# Minibinder mutations against a Chitinophaga 2'-5' RNA ligase superfamily protein

The starting design is a 68-residue, three-helix minibinder set against a 2'-5' RNA ligase superfamily protein from Chitinophaga, mainly through its third helix and C-terminal tail.

Target sequence: MDPLPSLIVTLQMDDAAQAFFNAQRVRYYPAYANRVAAHLTLFHYLPENQSVVRATLAAQAAMPVFDLEVTGLFNMGKGLAYTLQSNVLAQWHKNLQQSLAPWLIPRDRQPLWPHVTIQQRVTTYKATQLQRQLEQDFQPFTVQAMGICGWHYQQGAWTAAGAWAFGKKQA

Starting design: MTIEELHREAVAEIRRLLAAGDRDAARRAYDEFFERLSEIPVEGNEEAIRAYHLAYGDVHFELEGFDL

Structure prediction before any mutation:
């Protein structure tokens, strides 16, 4: 019972990274289940009836863009995700959790596990085969975090509900 | 009860209830799973943190049909 839309919050990645992960989902995620673009979720539910939530997101976006390392693949059993790592992201997300603490659902209070799902709803055999295929040539690579995106889930789709850009990367 | 046991139990229960056409009961089963899982401490354990996130996502997908 949720009469008000909730805010889903994801990390905005650079355009090349977004295109790469989207293409991976198009190729490997079963079409009937591939309902949203590739994403790195920061918060799964934030209330829209608390204006301090959006004000906090905006305030915490006052920081430079930063890098993440795509570190490998993780077999989800019946799916596959890329894993990412960034000490900056980990600390920033923890600070944001502390600022948003009164409004977090239990799932969003846990330490962040940064990942981008590219496959789900397949057999364990298919997920393992994809993992082996992609790991043959995998090398860690860098992507940039560009900001924060907000979304509403409506009628089977994510609808844009906000964006907060980070500033210039410091040299 | 382990995160993996809770995960498996919740998926099985929600599938049965949805197959029986009882979405209200399936939502209540999801809510009960959600509460029980939130009581399991995972801080400082990377494997448990991943299992926690995977269980939430998979059980949510079972009820709602999309990932977050």
């Amino acid at each position: 019972m949720d009469p008000l839309p909730s805010l889903i919050v994801t990390l905005q990645m650079d355009d090349a990274a977004q295109a790469f992960f989207n293409a991976q989902r198009v190729r490997y995620y079963p079409a009937y289940a591939n309902r949203v673009a590739a994403h790195l979720t920061l918060f799964h539910y934030l209330p829209e009836n608390q204006s301090v939530v959006r004000a906090t997101l905006a305030a915490q976006a006052a920081m430079p863009v930063f890098d993440l390392e795509v570190t490998g693949l993780f077999n989800m059993g019946k799916g596959l995700a890329y894993t990412l790592q960034s000490n900056v992201l980990a600390q920033w997300h923890k600070n944001l959790q502390q600022s948003l603490a009164p409004w977090l659902i239990p799932r969003d209070r846990q330490p962040l596990w940064p990942h981008v799902t590219i496959q789900q709803r397949v057999t364990t055999y298919k997920a393992t085969q994809l993992q082996r295929q992609l790991e043959q040539d995998f090398q860690p690579f860098t992507v940039q975090a560009m900001g924060i995106c907000g979304w509403h889930y409506q009628q089977g789709a994510w609808t844009a509900a906000g964006a907060w850009a980070f500033g210039k990367k410091q040299a | 009860m382990t995160i993996e046991e809770l995960h498996r139990e919740a998926v099985a229960e929600i599938r049965r209830l949805l197959a029986a056409g009882d979405r209200d009961a399936a939502r209540r089963a999801y809510d009960e799973f959600f509460e029980r899982l939130s009581e399991i401490p995972v801080e400082g354990n990377e494997e448990a943190i991943r299992a926690y996130h995977l269980a939430y996502g998979d059980v949510h997908f079972e009820l709602e049909g999309f990932d977050l």

Binder helix 3 runs along the target's R107, Q110, P111 and W113, also reaching F74, M76 and R121. Helix 2 meets the target's I105 and P106, and the tail lies against I8, H44, Y153 and W158. All structures and binding effects here are computed, and none is measured. Mutations are always in the binder, and each mutant is made from and compared with the current lead, initially the starting design.

1. G57W+F66V. G57, in helix 3, only grazes target R107, while F66, in the tail, rests on target Y153. Consider the pair together, and the prediction is worse binding. The model cannot place the mutant reliably, so its contacts are unknown. Tryptophan may crowd a spot where glycine fits, or valine may cover Y153 poorly.

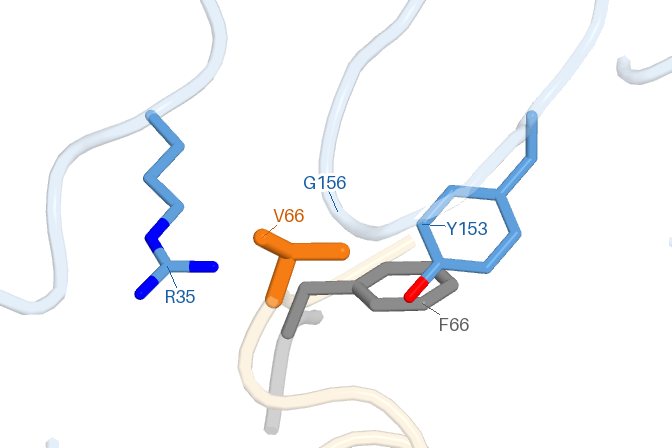
F66V near target R35, Y153 and G156, with the old side chain gray, the new one orange and target residues blue. Dashes in these pictures mark polar contacts in a single prediction; some don't hold up in repeat predictions, and the text doesn't count them.

2. Y56L+F66N. Y56, in helix 3, lies against target R107, and F66 against target Y153. In the presence of these mutations, predicted binding appears diminished. Again no dependable pose emerges. Two aromatic rings are removed at once, and either loss could be responsible.

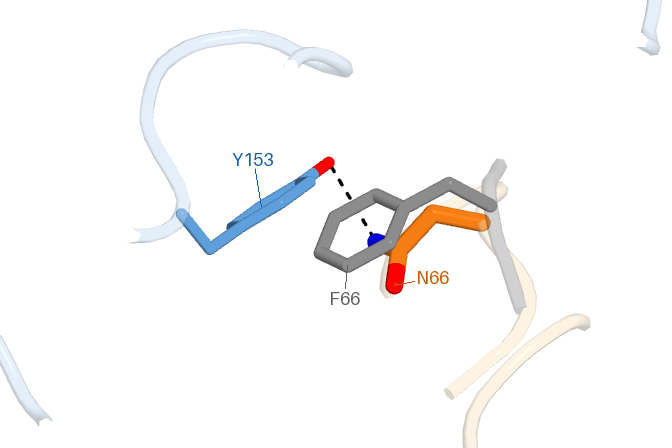
F66N beside target Y153.

3. H53G+D67A. H53, in helix 3, hydrogen bonds to the backbone of target P111 and leans on W113; tail residue D67 just brushes target H39 and Q120. The binder with both mutations is a far weaker predicted hit than the current lead. Its placement is uncertain. Glycine removes the histidine's interactions and tends to loosen a helix, making H53G the likelier cause, though D67A may contribute.

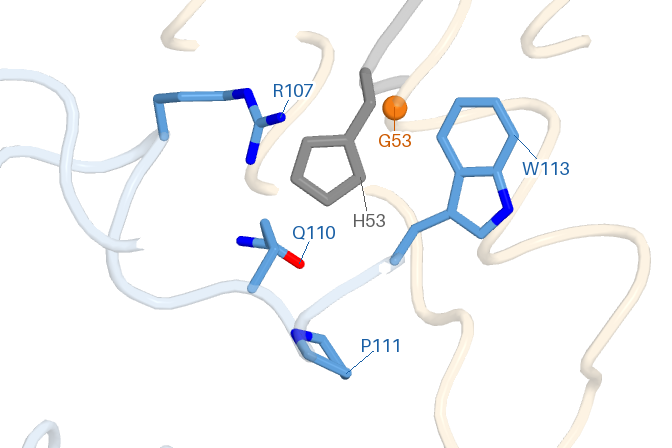
H53G with target R107, Q110, P111 and W113.

4. F34Q. F34, in helix 2, sits against target I105 and P106. Consider this single mutation, which greatly improves predicted binding and becomes the current lead. Q34 itself hardly reaches P106, but binder Y56 gains a hydrogen bond to the backbone of target R107, and binder V42 meets target Q110. The bulky ring may have kept neighboring residues from settling onto the target.

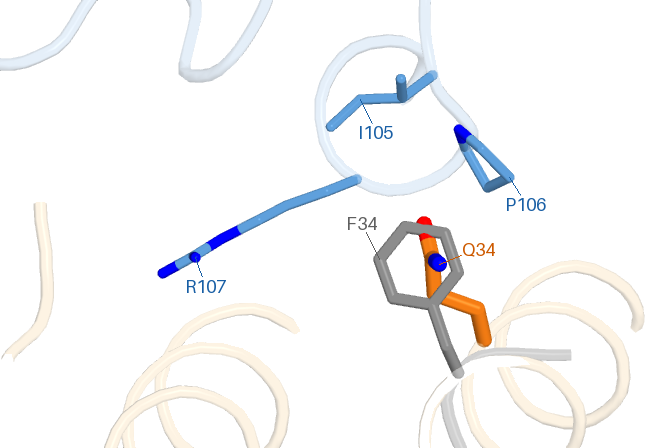
F34Q with target I105, P106 and R107.

5. Q34L+L68M. Q34 grazes target P106. The terminal L68 nestles among target I8, H44 and W158, its backbone hydrogen bonded to H39 and T41. With these mutations present, modelled binding appears diminished. L34 makes no lasting contact, and the V42 and Y56 gains of mutant 4 disappear. M68 trades H44 for Y153 and loses the H39 bond. Position 34 may prefer a polar side chain, but the altered tail could also explain the drop.

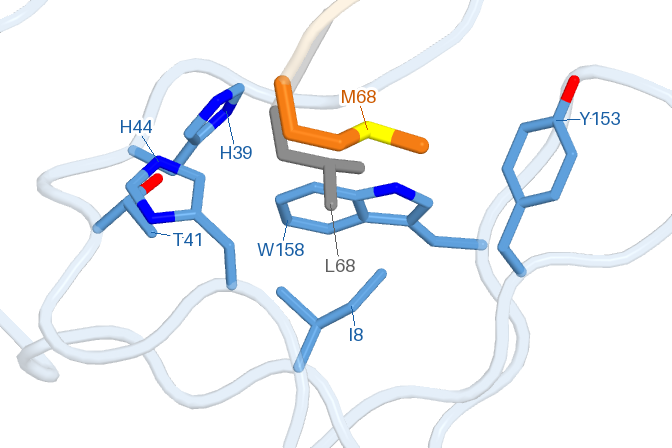
L68M among target I8, H39, T41, H44, Y153 and W158.

6. L54V+Y56F. In helix 3, L54 covers target F74, M76 and W113, while Y56 lies along target R107 and hydrogen bonds to its backbone. The binder with this pair is a stronger predicted hit and becomes the current lead. V54 gives up F74, and F56 stays against R107 without the hydrogen bond. Further along, binder E62 and D67 form salt bridges with target R121 and R25, and D67 leaves R107. The smaller side chains may let the helix reseat, though neither can be credited alone.

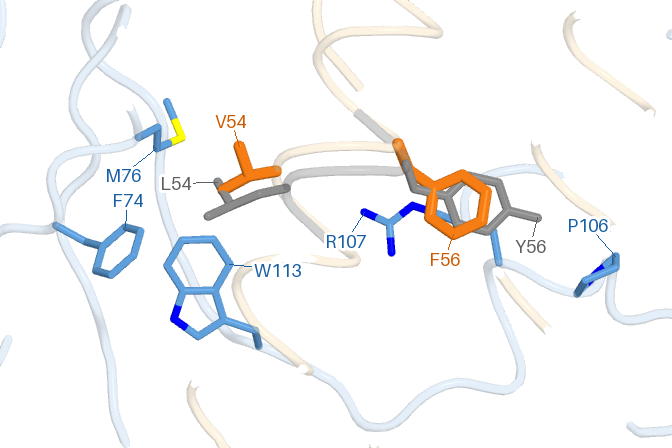
L54V+Y56F with target F74, M76, P106, R107 and W113.

7. F61M+E62N. Late in helix 3, F61 touches target A33 and R121, and E62 forms a salt bridge with R121. Consider both mutations, which tend to leave predicted binding alone, so the current lead stays. M61 keeps R121, N62 has no persistent partner, and binder D67 swaps target R25 for R107. New bonds from the backbone of binder G65 and L68 to target R121 and H39 may offset the losses.

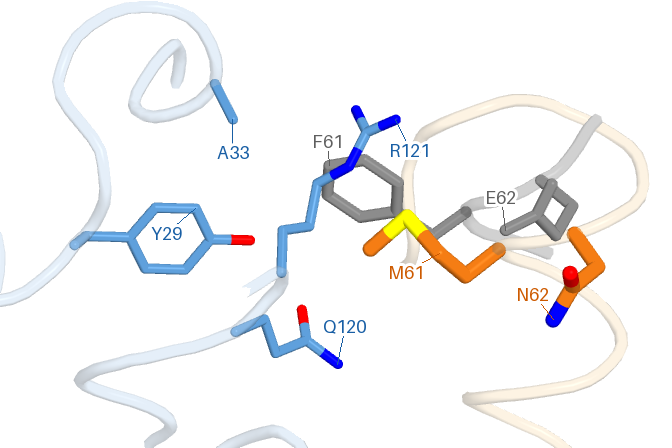
F61M+E62N near target Y29, A33, Q120 and R121.

8. H53I. In the current lead, H53 contacts target R107 and W113 and hydrogen bonds to both R107 and the P111 backbone. In the presence of isoleucine, predicted binding appears diminished. I53 still touches R107 and W113 but cannot make either bond, and binder V54 loses W113. Hydrophobic bulk seems a poor substitute for a ring that also satisfies polar partners.

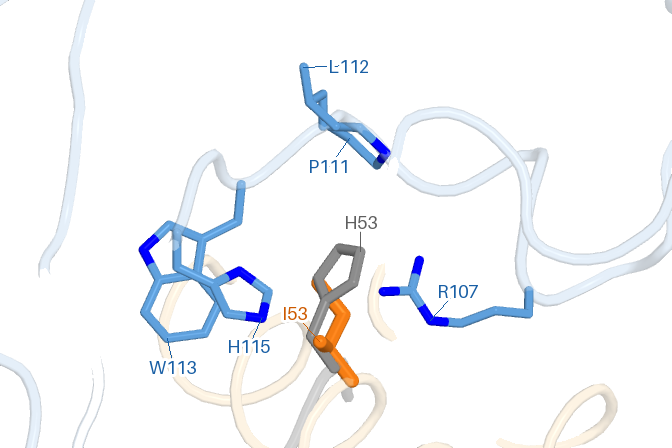
H53I with target R107, P111, L112, W113 and H115.

9. F56I+D58N. F56 rests on target R107, and D58, also in helix 3, holds target R121 through a salt bridge and a backbone hydrogen bond. The binder with these mutations is predicted to be a comparable hit, and the current lead stays. I56 keeps the R107 contact, N58 bonds to target Q120 instead, and binder Q34 bonds to the R107 backbone. An aromatic ring at 56 seems optional in this setting.

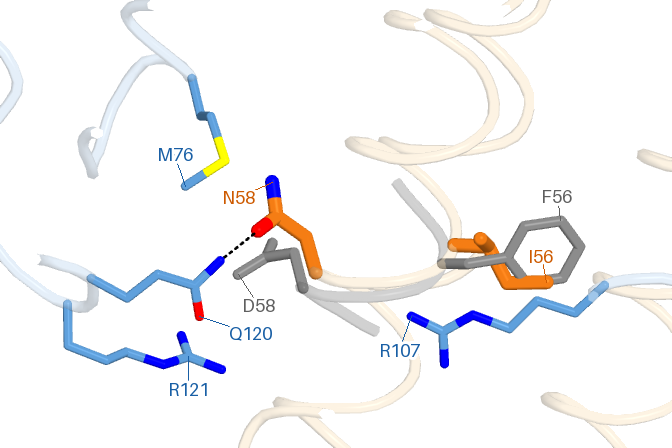
F56I+D58N near target M76, R107, Q120 and R121.

10. R27W+V54L. R27, in helix 2, has no regular target partner, while V54 touches target M76 and W113. Consider this combination, which the model expects to worsen binding. W27 finds no partner either. L54 regains F74, but the E62 and D67 salt bridges from mutant 6 vanish. Leucine may push the helix back toward its earlier position, although an indirect effect of R27W cannot be excluded.

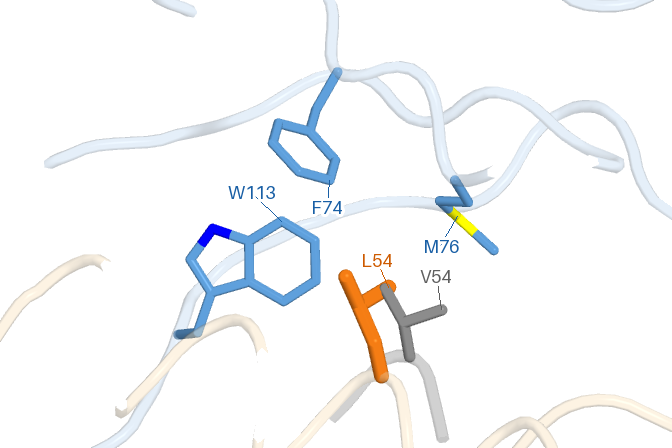
V54L against target F74, M76 and W113.

11. R15I+R50K. R15, in helix 1, sits near the like charge of target R121, and R50, in helix 3, lies across target F74 and W113. With both mutations present, predicted binding appears unaffected, and neither is kept. I15 makes no sustained contact, while K50 retains both aromatic partners. Lysine's long, positively charged side chain probably suits these rings much as arginine's does, and removing the charge at 15 brings no evident benefit.

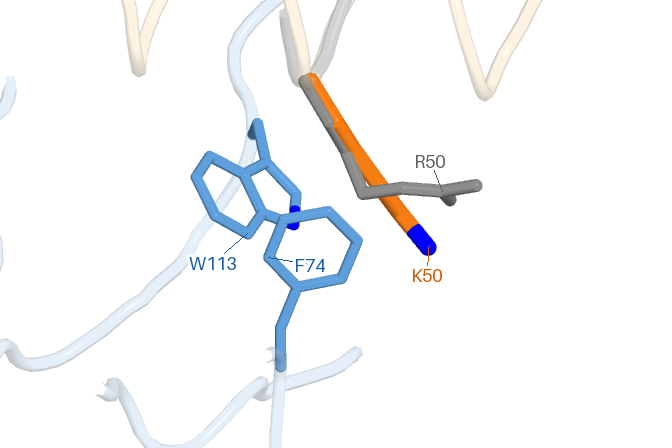
R50K against target F74 and W113.

12. Y52K+L68I. Y52, in helix 3, leans on target Q110, and L68 on target I8, H44 and W158. The binder with this pair is a stronger predicted hit and becomes the current lead. K52 hydrogen bonds to Q110. I68 keeps H44 and W158, loses I8, and bonds to T41 through its backbone. Binder Q34 now bonds to the target's R107 backbone, while binder E35 and H53 reach P106 and L112. A flexible donor may suit the polar Q110 better than a ring, but the two mutations are not separated.

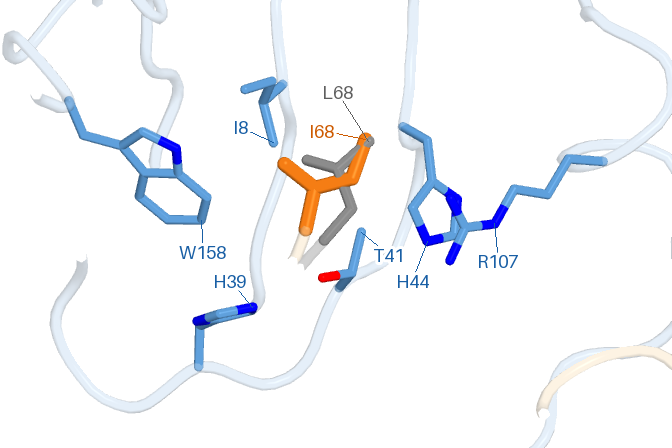
L68I with target I8, H39, T41, H44, R107 and W158.

13. F66M+I68Q. In the tail, F66 touches target R35 and Y153, and I68 touches H44 and W158 while its backbone bonds to T41. Consider these mutations, which leave modelled binding about the same and are not carried forward. M66 keeps Y153, and Q68 stays at H44 and bonds to its backbone. The E62 and D67 salt bridges to target R121 and R25 are lost, suggesting that this end has alternative ways to sit.

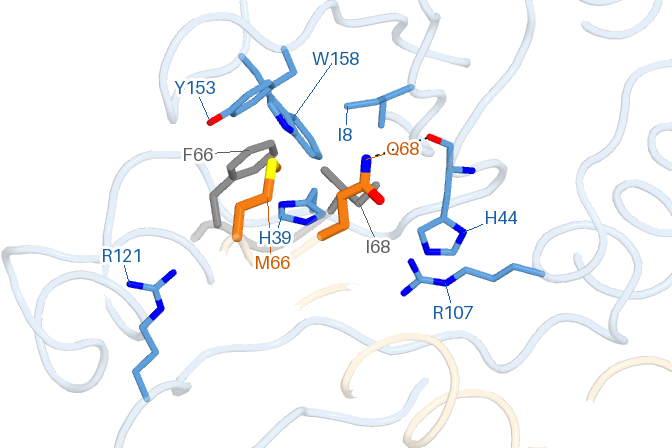
F66M+I68Q among target I8, H39, H44, R107, R121, Y153 and W158.

14. H60Y+F61S. In helix 3, H60 skims target R107 and F61 rests on target R121. In the presence of this pair, predicted binding appears unaffected, and the current lead stays. Y60 and S61 make only glancing contact with those same arginines. Binder E62 loses R121, D67 switches from R25 to R107, and I68 reaches I8. A large side chain at 61 appears dispensable here.

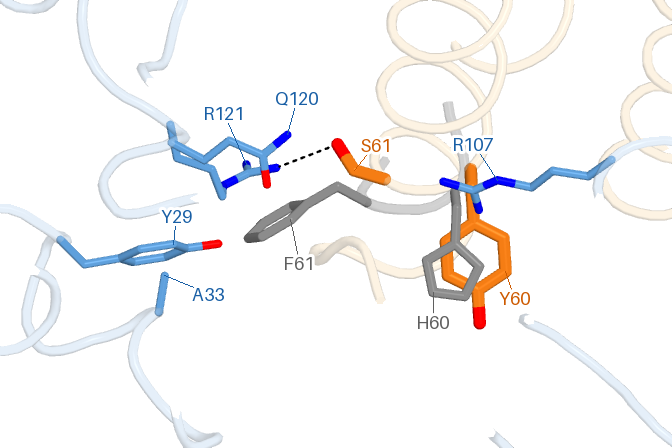
H60Y+F61S near target Y29, A33, R107, Q120 and R121.

15. Y30E+K52F. Y30, in helix 2, lightly touches target R107, and K52 hydrogen bonds to target Q110. The binder with these mutations is a far weaker predicted hit than the current lead. E30 has no stable contact, and F52 lies against R107 and Q110 without the bond. Binder Q34, H53 and F56 lose their links to target R107, L112 and Q110, respectively. A ring at 52 may disturb this cluster, and losing Y30 could also unsettle the binder's own fold.

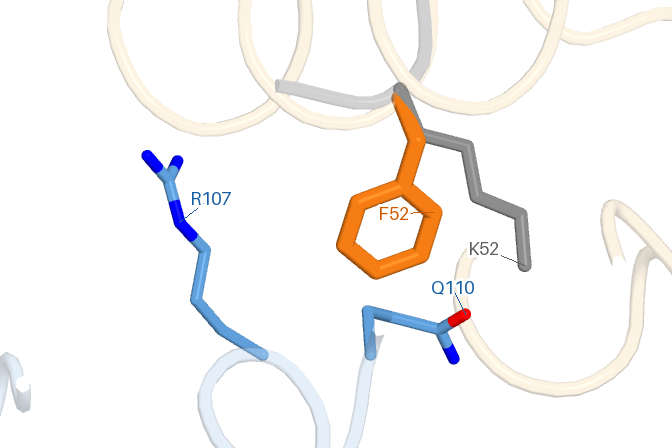
K52F beside target R107 and Q110.

16. D58N. In the current lead, D58 makes only slight contact with target R121. Consider this mutation on its own, which is expected to leave binding much as it is and is not kept. N58 has no lasting partner, binder E62 loses R121, and D67 gains a salt bridge with target R107. As mutant 9 also suggests, the charge at 58 seems unnecessary.

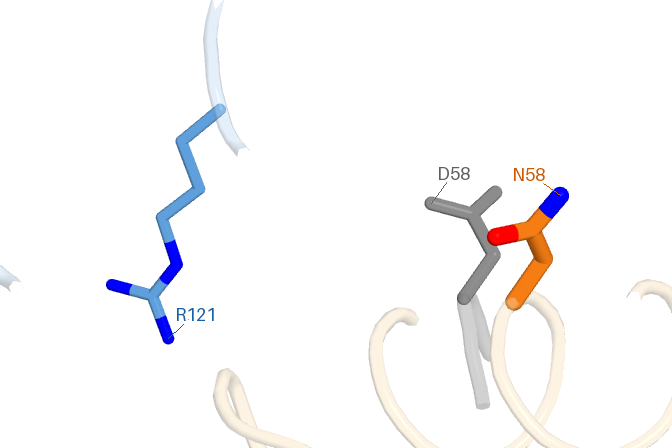
D58N near target R121.

17. V42K+F61I. V42, in the loop before helix 3, touches target P111, and F61 touches target R121. With both mutations present, predicted binding appears greatly diminished. The binder adopts a different pose, with K42 lacking a regular partner and I61 against target I105 and R107. Since methionine and serine are tolerated at 61 in other pairs, the loss of the small hydrophobic V42 is a plausible cause, though isoleucine could have its own cost.

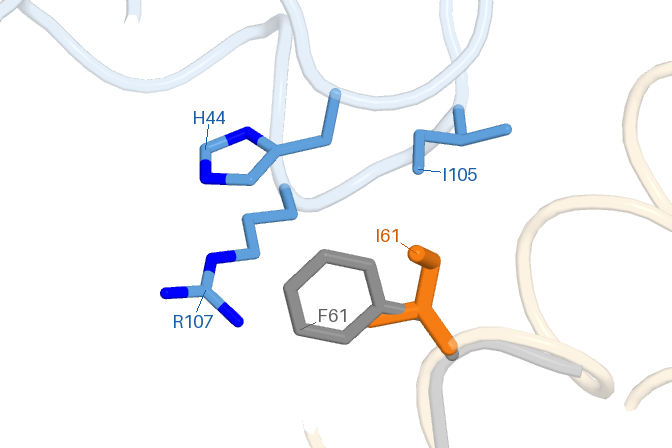
F61I with target H44, I105 and R107, the old binder laid onto the new pose.

The best design overall is mutant 12, which carries F34Q+Y52K+L54V+Y56F+L68I. Its predicted binding is far better than that of the starting design, and its interface is modelled with confidence.

Final design: MTIEELHREAVAEIRRLLAAGDRDAARRAYDEFQERLSEIPVEGNEEAIRAKHVAFGDVHFELEGFDI

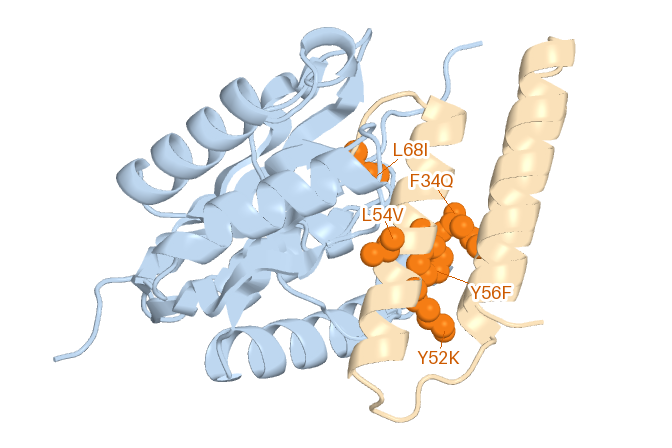
The whole final complex, with the target pale blue, the binder pale orange and side chains that differ from the start as orange spheres.

The predictions favor a binder that fits closely along the target's P106 to W113 stretch. They support histidine at binder position 53, bonding to the P111 backbone and resting on W113, and glutamine at 34, beside P106 and R107. On evidence from paired mutations, they also favor a flexible hydrogen bond donor such as lysine at 52 for Q110, and small hydrophobic residues at 42 for P111 and at 54 for M76. Phenylalanine or isoleucine at 56 can cover R107, and arginine or lysine at 50 can lie across F74 and W113.

The far end of the binder is more forgiving. Position 66 meets target Y153 with phenylalanine or methionine, and 68 meets H44 with isoleucine or glutamine. Salt bridges to target R121 and R25 come and go in mutants with comparable predicted binding.

The clearest things to avoid are phenylalanine at 34 and replacing H53 with a side chain that cannot hydrogen bond. Less certainly, because each is tested only alongside another mutation, the predictions disfavor an aromatic ring at 52, lysine at 42, leucine at 34 or 54, tryptophan at 57, and valine or asparagine at 66.